# Editing a nanobody against a BrnT family toxin

How does a binder grip a surface that is both greasy and acidic? This site on a bacterial BrnT family toxin mixes phenylalanines and aliphatic side chains with aspartates and glutamates. A partner has to cover the hydrocarbon without stranding charged groups away from water.

The target sequence: MDRLTGITGFQWDEGNLSKNPGKHGVANSESEDIFFNEPLIVADDMKHSGIERRWFALGKTNAERRLFVVFTIRKDKIRIISSRDMNRKEQNSYEKAEKNSSGIQD

The starting nanobody: DVQLQESGGGLVQAGGSLRLSCAASGSVSSFYNMGWWRQAPGKEREFVARINRYGITELADSVKGRFTISIDSAENTLALQMNRLKPEDTAVYYCFAKNDRNYWGQGTQVTVSS

Every structure and every binding effect described here is computed, and none is measured. Residues are numbered sequentially along each chain, without an antibody numbering scheme. Each round edits the parent sequence, meaning the best design so far, and is judged against it.

## Round 1: glutamate in place of Tyr32

What happens when an acid replaces this CDR1 ring?

Prediction: The edit is tolerated, with no real gain, and is not kept. Tyr32 rests against the target's Asn37 and Glu38. Glutamate loses Asn37 and hydrogen-bonds to the backbone of Glu38, but also brings two negative charges together. These effects may cancel.

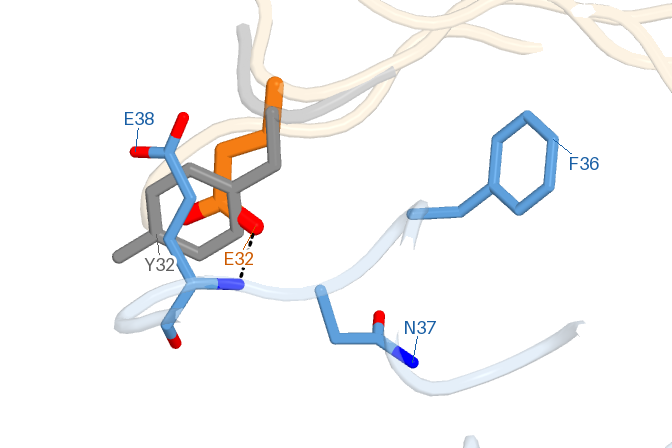
Glutamate in place of Tyr32 near target Phe36, Asn37 and Glu38, with the old side chain gray, the new one orange and target residues blue. The close-ups each come from a single predicted structure, whose polar contacts are dashed; the text goes by what most predictions agree on, which may be fewer bonds.

## Round 2: leucine in place of Asn52

Can hydrocarbon stand in for an amide in CDR2?

Prediction: This variant is predicted to bind far worse, and is dropped. Asn52 hydrogen-bonds to the backbone of target Phe35 and lies against Phe36. With leucine, no reliable complex emerges, so we can only infer that a bulkier, nonpolar group fits poorly here.

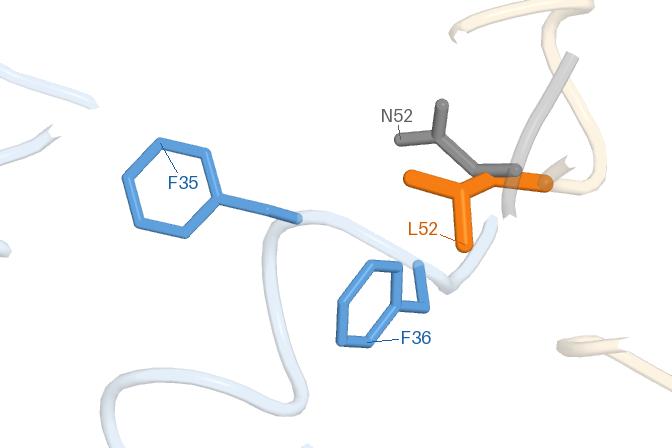
Leucine in place of Asn52, with target Phe35 and Phe36.

## Round 3: glutamine in place of Asn33, arginine in place of Gly55

What do a longer amide in CDR1 and a positive charge in CDR2 do together?

Prediction: The pair is predicted to stabilize the complex, and the variant becomes the parent sequence. Like asparagine, Gln33 touches target Phe36 and hydrogen-bonds to its backbone. Arg55 only grazes target Ile7, much as glycine does. Binder Glu58 gains contact with target Phe10, while binder Thr57 loses a hydrogen bond to target Thr8. These shifts do not clearly explain the gain, and neither edit can be credited alone.

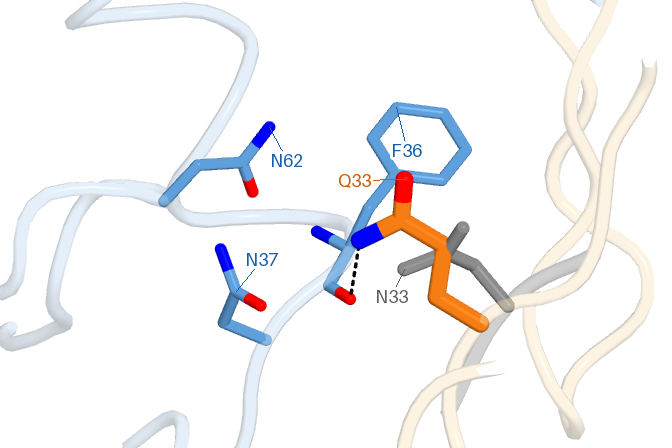
Glutamine in place of Asn33, with target Phe36, Asn37 and Asn62.

## Round 4: threonine in place of Lys98

Will a short, neutral side chain serve in CDR3?

Prediction: The edit is expected to hurt badly, so lysine stays. Lys98 hydrogen-bonds to target Asn37, whereas the threonine variant cannot be placed with confidence. Lost reach or lost charge could be responsible.

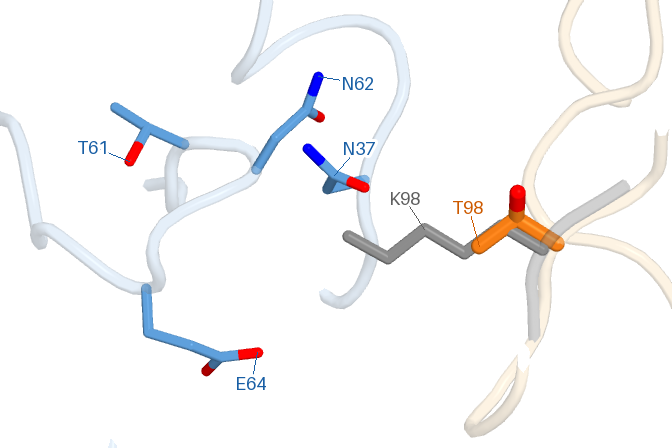
Threonine in place of Lys98, with target Asn37, Thr61, Asn62 and Glu64.

## Round 5: leucine in place of Ile56

Does it matter where this CDR2 side chain branches?

Prediction: Binding is expected to be about the same, and isoleucine stays. Both isomers nestle against the target's Leu4, Ile7 and Phe36, suggesting that this greasy patch accepts either shape.

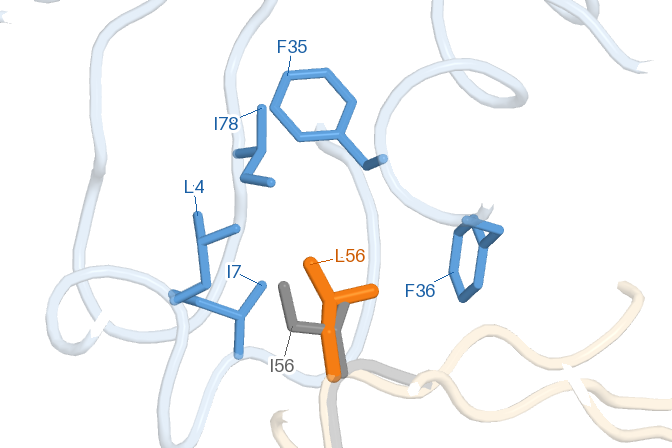
Leucine in place of Ile56, with target Leu4, Ile7, Phe35, Phe36 and Ile78.

## Round 6: phenylalanine in place of Tyr32, leucine in place of Asn52

What follows when both positions lose their polar groups?

Prediction: The pair is predicted to be severely damaging and is discarded. No dependable model shows what becomes of the contacts of Tyr32 with target Asn37 and Glu38, or of Asn52 with target Phe35 and Phe36. Leucine is the likely culprit, given round 2, and phenylalanine's own effect is unknown.

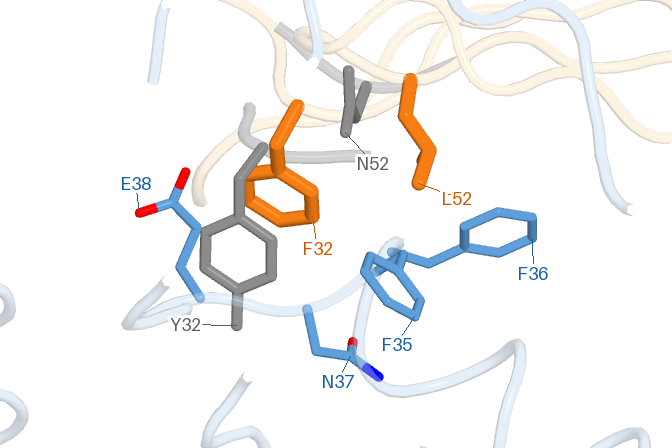
Phenylalanine in place of Tyr32 and leucine in place of Asn52, with target Phe35, Phe36, Asn37 and Glu38.

## Round 7: tyrosine in place of Arg53

Can a polar ring take over from this CDR2 arginine?

Prediction: Tyrosine is predicted to destabilize the complex greatly, and is set aside. Arg53 lies against target Glu38 and forms a salt bridge with it. The variant's binding geometry is uncertain, but a neutral ring cannot supply that charge pairing.

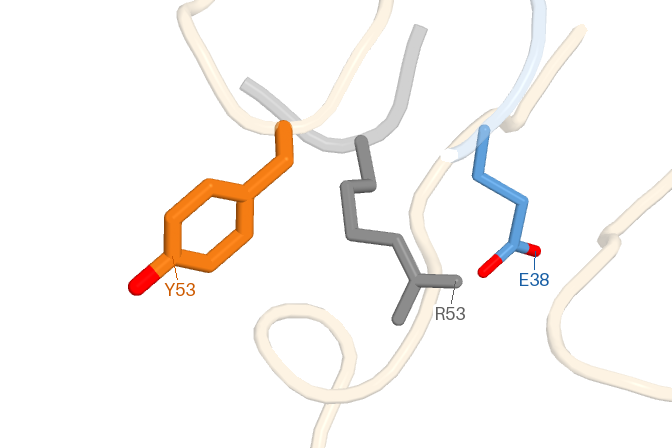
Tyrosine in place of Arg53, with target Glu38.

## Round 8: glycine in place of Thr57

Does a CDR2 residue that bonds through its backbone need a side chain?

Prediction: The glycine variant is predicted to bind worse, so threonine remains. Backbone hydrogen bonds to target Ile7 and Gly9 give way to bonding with Thr8. Binder Ile56 trades target Phe36 for Phe10, and binder Glu58 loses Phe10. Glycine's flexibility may let this stretch slip.

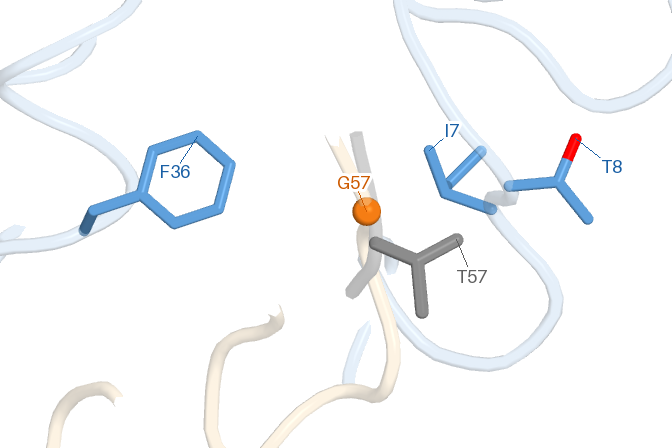
Glycine in place of Thr57, with target Ile7, Thr8 and Phe36.

## Round 9: tryptophan in place of Arg50

How does a large ring at the start of CDR2 suit the target's Phe36?

Prediction: It is expected to hurt greatly, and is not adopted. Arg50 both leans on target Phe36 and forms a salt bridge with Asp33. Tryptophan yields no trustworthy arrangement, plausibly because it removes the charge and adds rigid bulk.

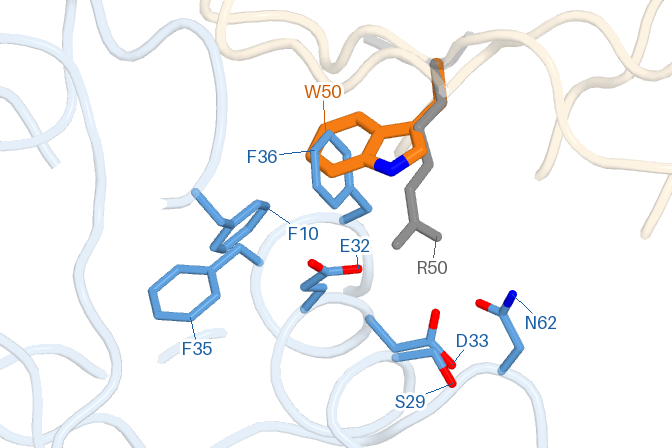
Tryptophan in place of Arg50, overlaid on the earlier design's pose, with target residues including Glu32, Asp33 and Phe36.

## Round 10: glutamate in place of Tyr54

What does an acid do where CDR2 meets the target's N-terminus?

Prediction: The effect is predicted to be neutral, and the parent sequence stands. Tyr54 lies against target Met1, while glutamate merely brushes Met1 and Thr5. The ring's packing apparently contributes little.

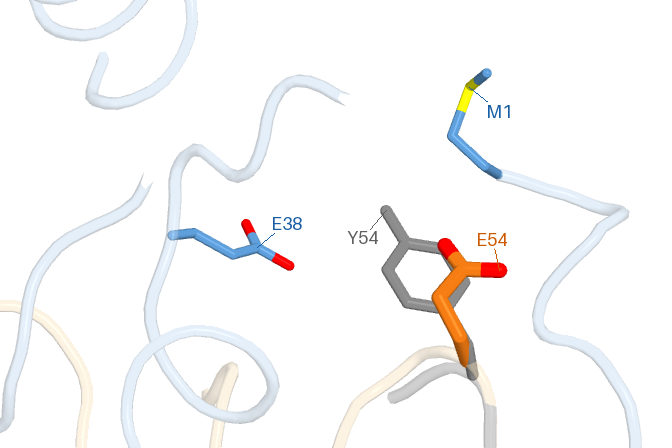
Glutamate in place of Tyr54, with target Met1 and Glu38.

## Round 11: tryptophan in place of Tyr32

What comes of enlarging the CDR1 ring?

Prediction: Tryptophan is predicted to be advantageous and enters the parent sequence. It keeps tyrosine's contacts with target Asn37 and Glu38 and also reaches Lys60. Binder Gln33 gains a hydrogen bond to target Asn62, and binder Lys98 swaps its bond to Asn37 for packing against Asn62. Binder Thr57 regains its bond to target Thr8. The broader ring probably helps seat this edge of the interface.

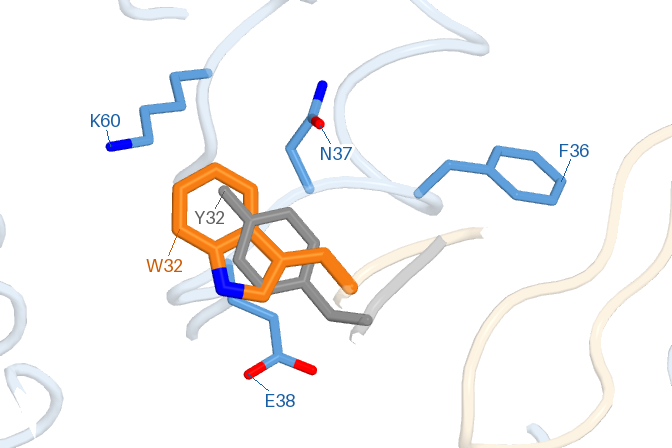
Tryptophan in place of Tyr32, with target Phe36, Asn37, Glu38 and Lys60.

## Round 12: tryptophan in place of Arg50

With Trp32 present, how does this edit fare?

Prediction: It is again predicted to bind far worse, and arginine stays. Arg50 still engages target Asp33 and Phe36, and the variant again lacks a credible pose. Arginine's role seems to hold in both backgrounds.

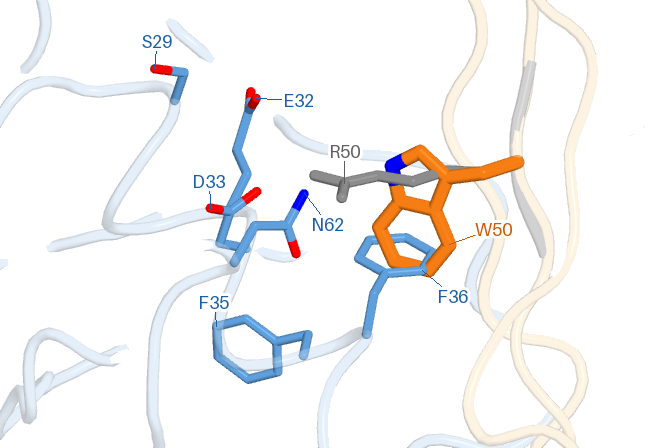
Tryptophan in place of Arg50, overlaid on the earlier design's pose, with target residues including Asp33, Phe35 and Phe36.

## Round 13: phenylalanine in place of Arg53

What about a wholly nonpolar ring here?

Prediction: The edit is predicted to be highly damaging and is left behind. Phenylalanine cannot reproduce the salt bridge to target Glu38, and the complex becomes too uncertain to interpret. Both rings tried here lack positive charge, the likeliest common cause.

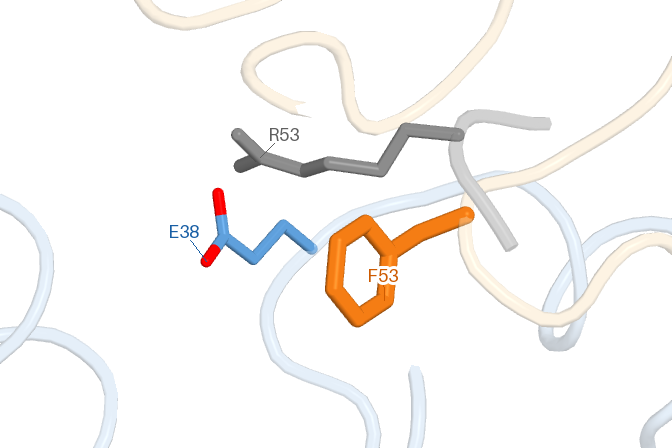
Phenylalanine in place of Arg53, with target Glu38.

## Round 14: serine in place of Asn52

Can this position manage with a smaller polar group?

Prediction: Serine is predicted to be tolerated without improvement, so asparagine stays. It still touches target Phe36 but loses the hydrogen bond to Phe35. Binder Tyr54 now touches and hydrogen-bonds to target Glu38, perhaps compensating, while binder Thr57 loses its bond to target Thr8. Since the Phe35 bond appears dispensable, leucine's trouble more likely lies in its bulk or greasiness.

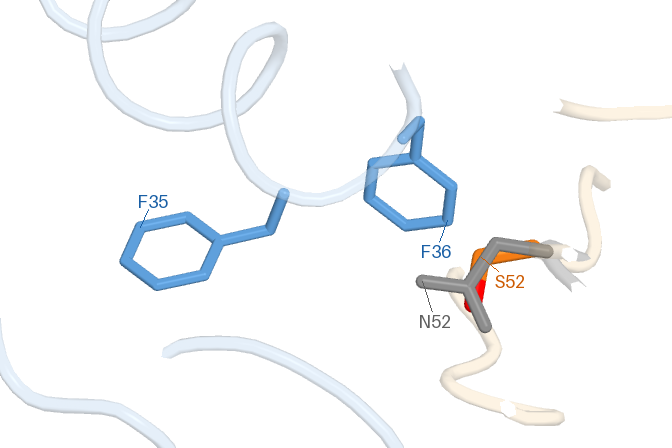
Serine in place of Asn52, with target Phe35 and Phe36.

## Round 15: tyrosine in place of Lys98

Can a ring fill lysine's role in CDR3?

Prediction: This edit is expected to hurt severely and is not retained. Lys98 now rests against target Asn62, and the tyrosine variant has no well-defined pose. That modest contact hardly explains so large a loss.

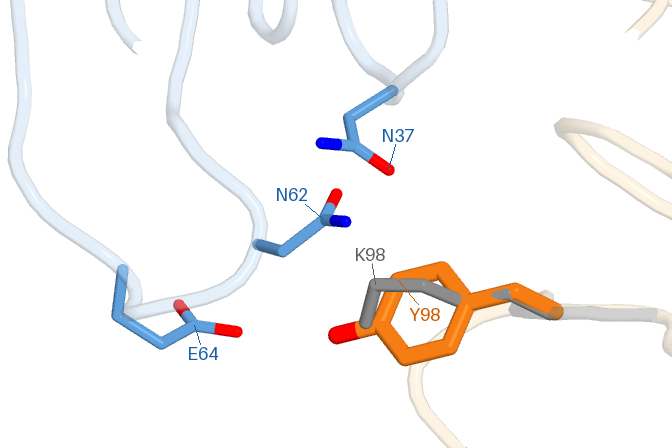
Tyrosine in place of Lys98, with target Asn37, Asn62 and Glu64.

## Round 16: serine in place of Thr57

How much does threonine's methyl group matter?

Prediction: Binding is predicted to be essentially unchanged, and threonine is kept. Serine preserves the backbone pairing with target Gly9 and exchanges the bond to Thr8 for a backbone bond to Ile7. Unlike glycine, a small side chain seems enough to steady this stretch.

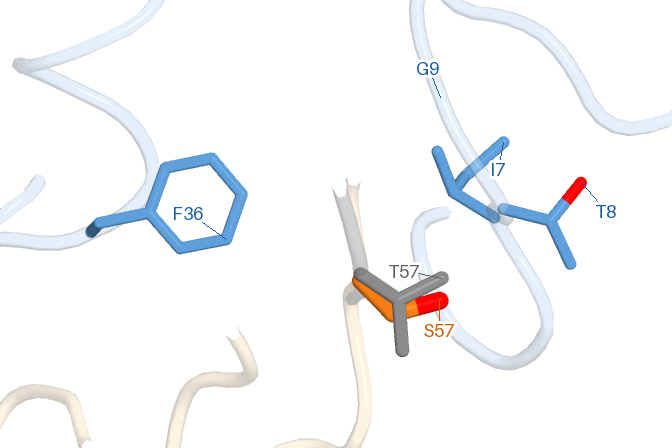
Serine in place of Thr57, with target Ile7, Thr8, Gly9 and Phe36.

## Round 17: valine in place of Trp32

Will a compact hydrophobic group do the ring's job?

Prediction: Valine is predicted to destabilize the complex, so tryptophan remains. It touches target Asn37 and Glu38 but no longer Lys60. Binder Gln33 loses its hydrogen bonds to target Asn37 and Asn62, and binder Lys98 shifts from Asn62 back to Asn37. This largely reverses round 11, suggesting that reach matters.

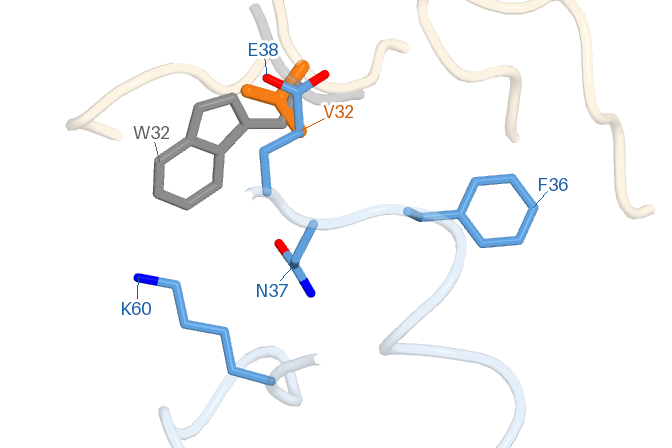
Valine in place of Trp32, with target Phe36, Asn37, Glu38 and Lys60.

## Round 18: arginine in place of Tyr54

What does a positive charge do near the target's N-terminus?

Prediction: The variant is predicted to bind better and becomes the parent sequence. Arginine gives up packing against target Met1 for a salt bridge with Asp2, although binder Thr57 loses its bond to target Thr8. The new charge pair probably explains the gain, which glutamate here does not deliver.

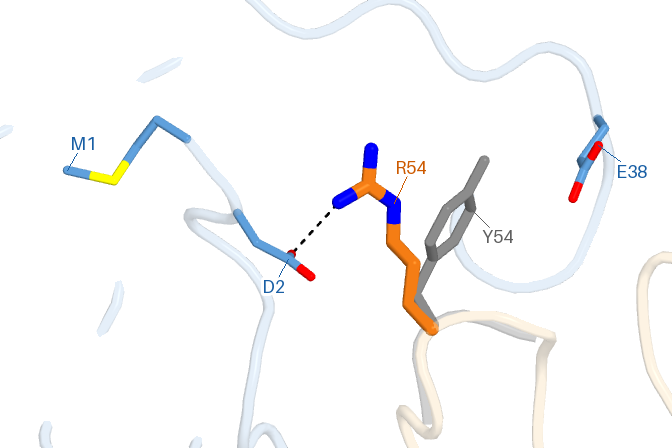
Arginine in place of Tyr54, with target Met1, Asp2 and Glu38.

## Round 19: aspartate in place of Lys98

What if the CDR3 charge is reversed?

Prediction: Aspartate is predicted to be very damaging, and lysine stays. No convincing model shows what replaces its contact with target Asn62. All three substitutes remove a long, positive side chain near target Glu64, so electrostatics may matter, though no salt bridge is seen there.

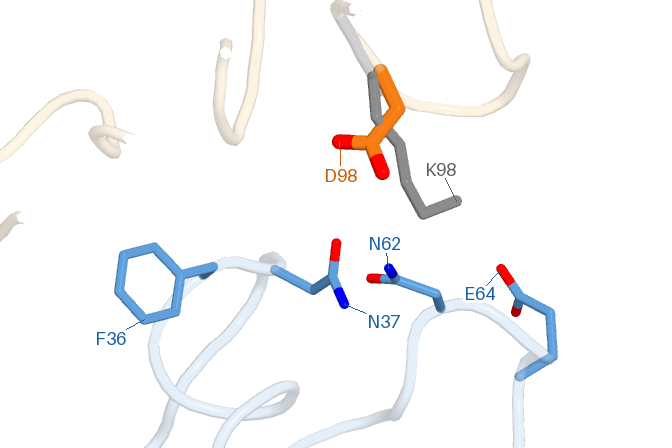
Aspartate in place of Lys98, overlaid on the earlier design's pose, with target Phe36, Asn37, Asn62 and Glu64.

## What does this target want from a binder?

The best design comes from round 18 and carries Trp32, Gln33, Arg54 and Arg55. It is predicted to bind far better than the starting nanobody, with a confidently modelled interface.

Its sequence: DVQLQESGGGLVQAGGSLRLSCAASGSVSSFWQMGWWRQAPGKEREFVARINRRRITELADSVKGRFTISIDSAENTLALQMNRLKPEDTAVYYCFAKNDRNYWGQGTQVTVSS

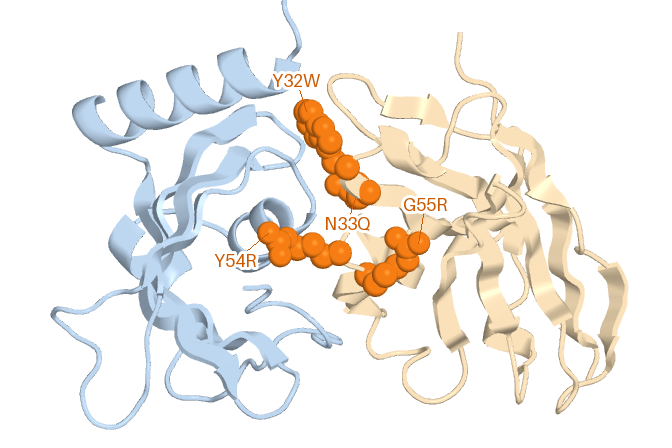
The final complex, with the target pale blue, the binder pale orange and side chains that differ from the start as orange spheres.

The predictions favor positive charge around a hydrophobic center. Binder Arg50, Arg53 and Arg54 pair with target Asp33, Glu38 and Asp2, respectively, and lysine is preferred at binder position 98. At the center, isoleucine or leucine at binder position 56 covers target Leu4, Ile7 and Phe36.

They also favor a broad ring at binder position 32, reaching target Lys60, and small polar residues at binder positions 52 and 57, the latter pairing with the target's backbone. Binder Gln33 hydrogen-bonds to target Phe36, Asn37 and Asn62, though its benefit is never separated from that of Arg55.

The binder edits they disfavor are rings in place of Arg50 or Arg53, any of the tested replacements for Lys98, leucine at 52, glycine at 57 and shrinking Trp32 to valine.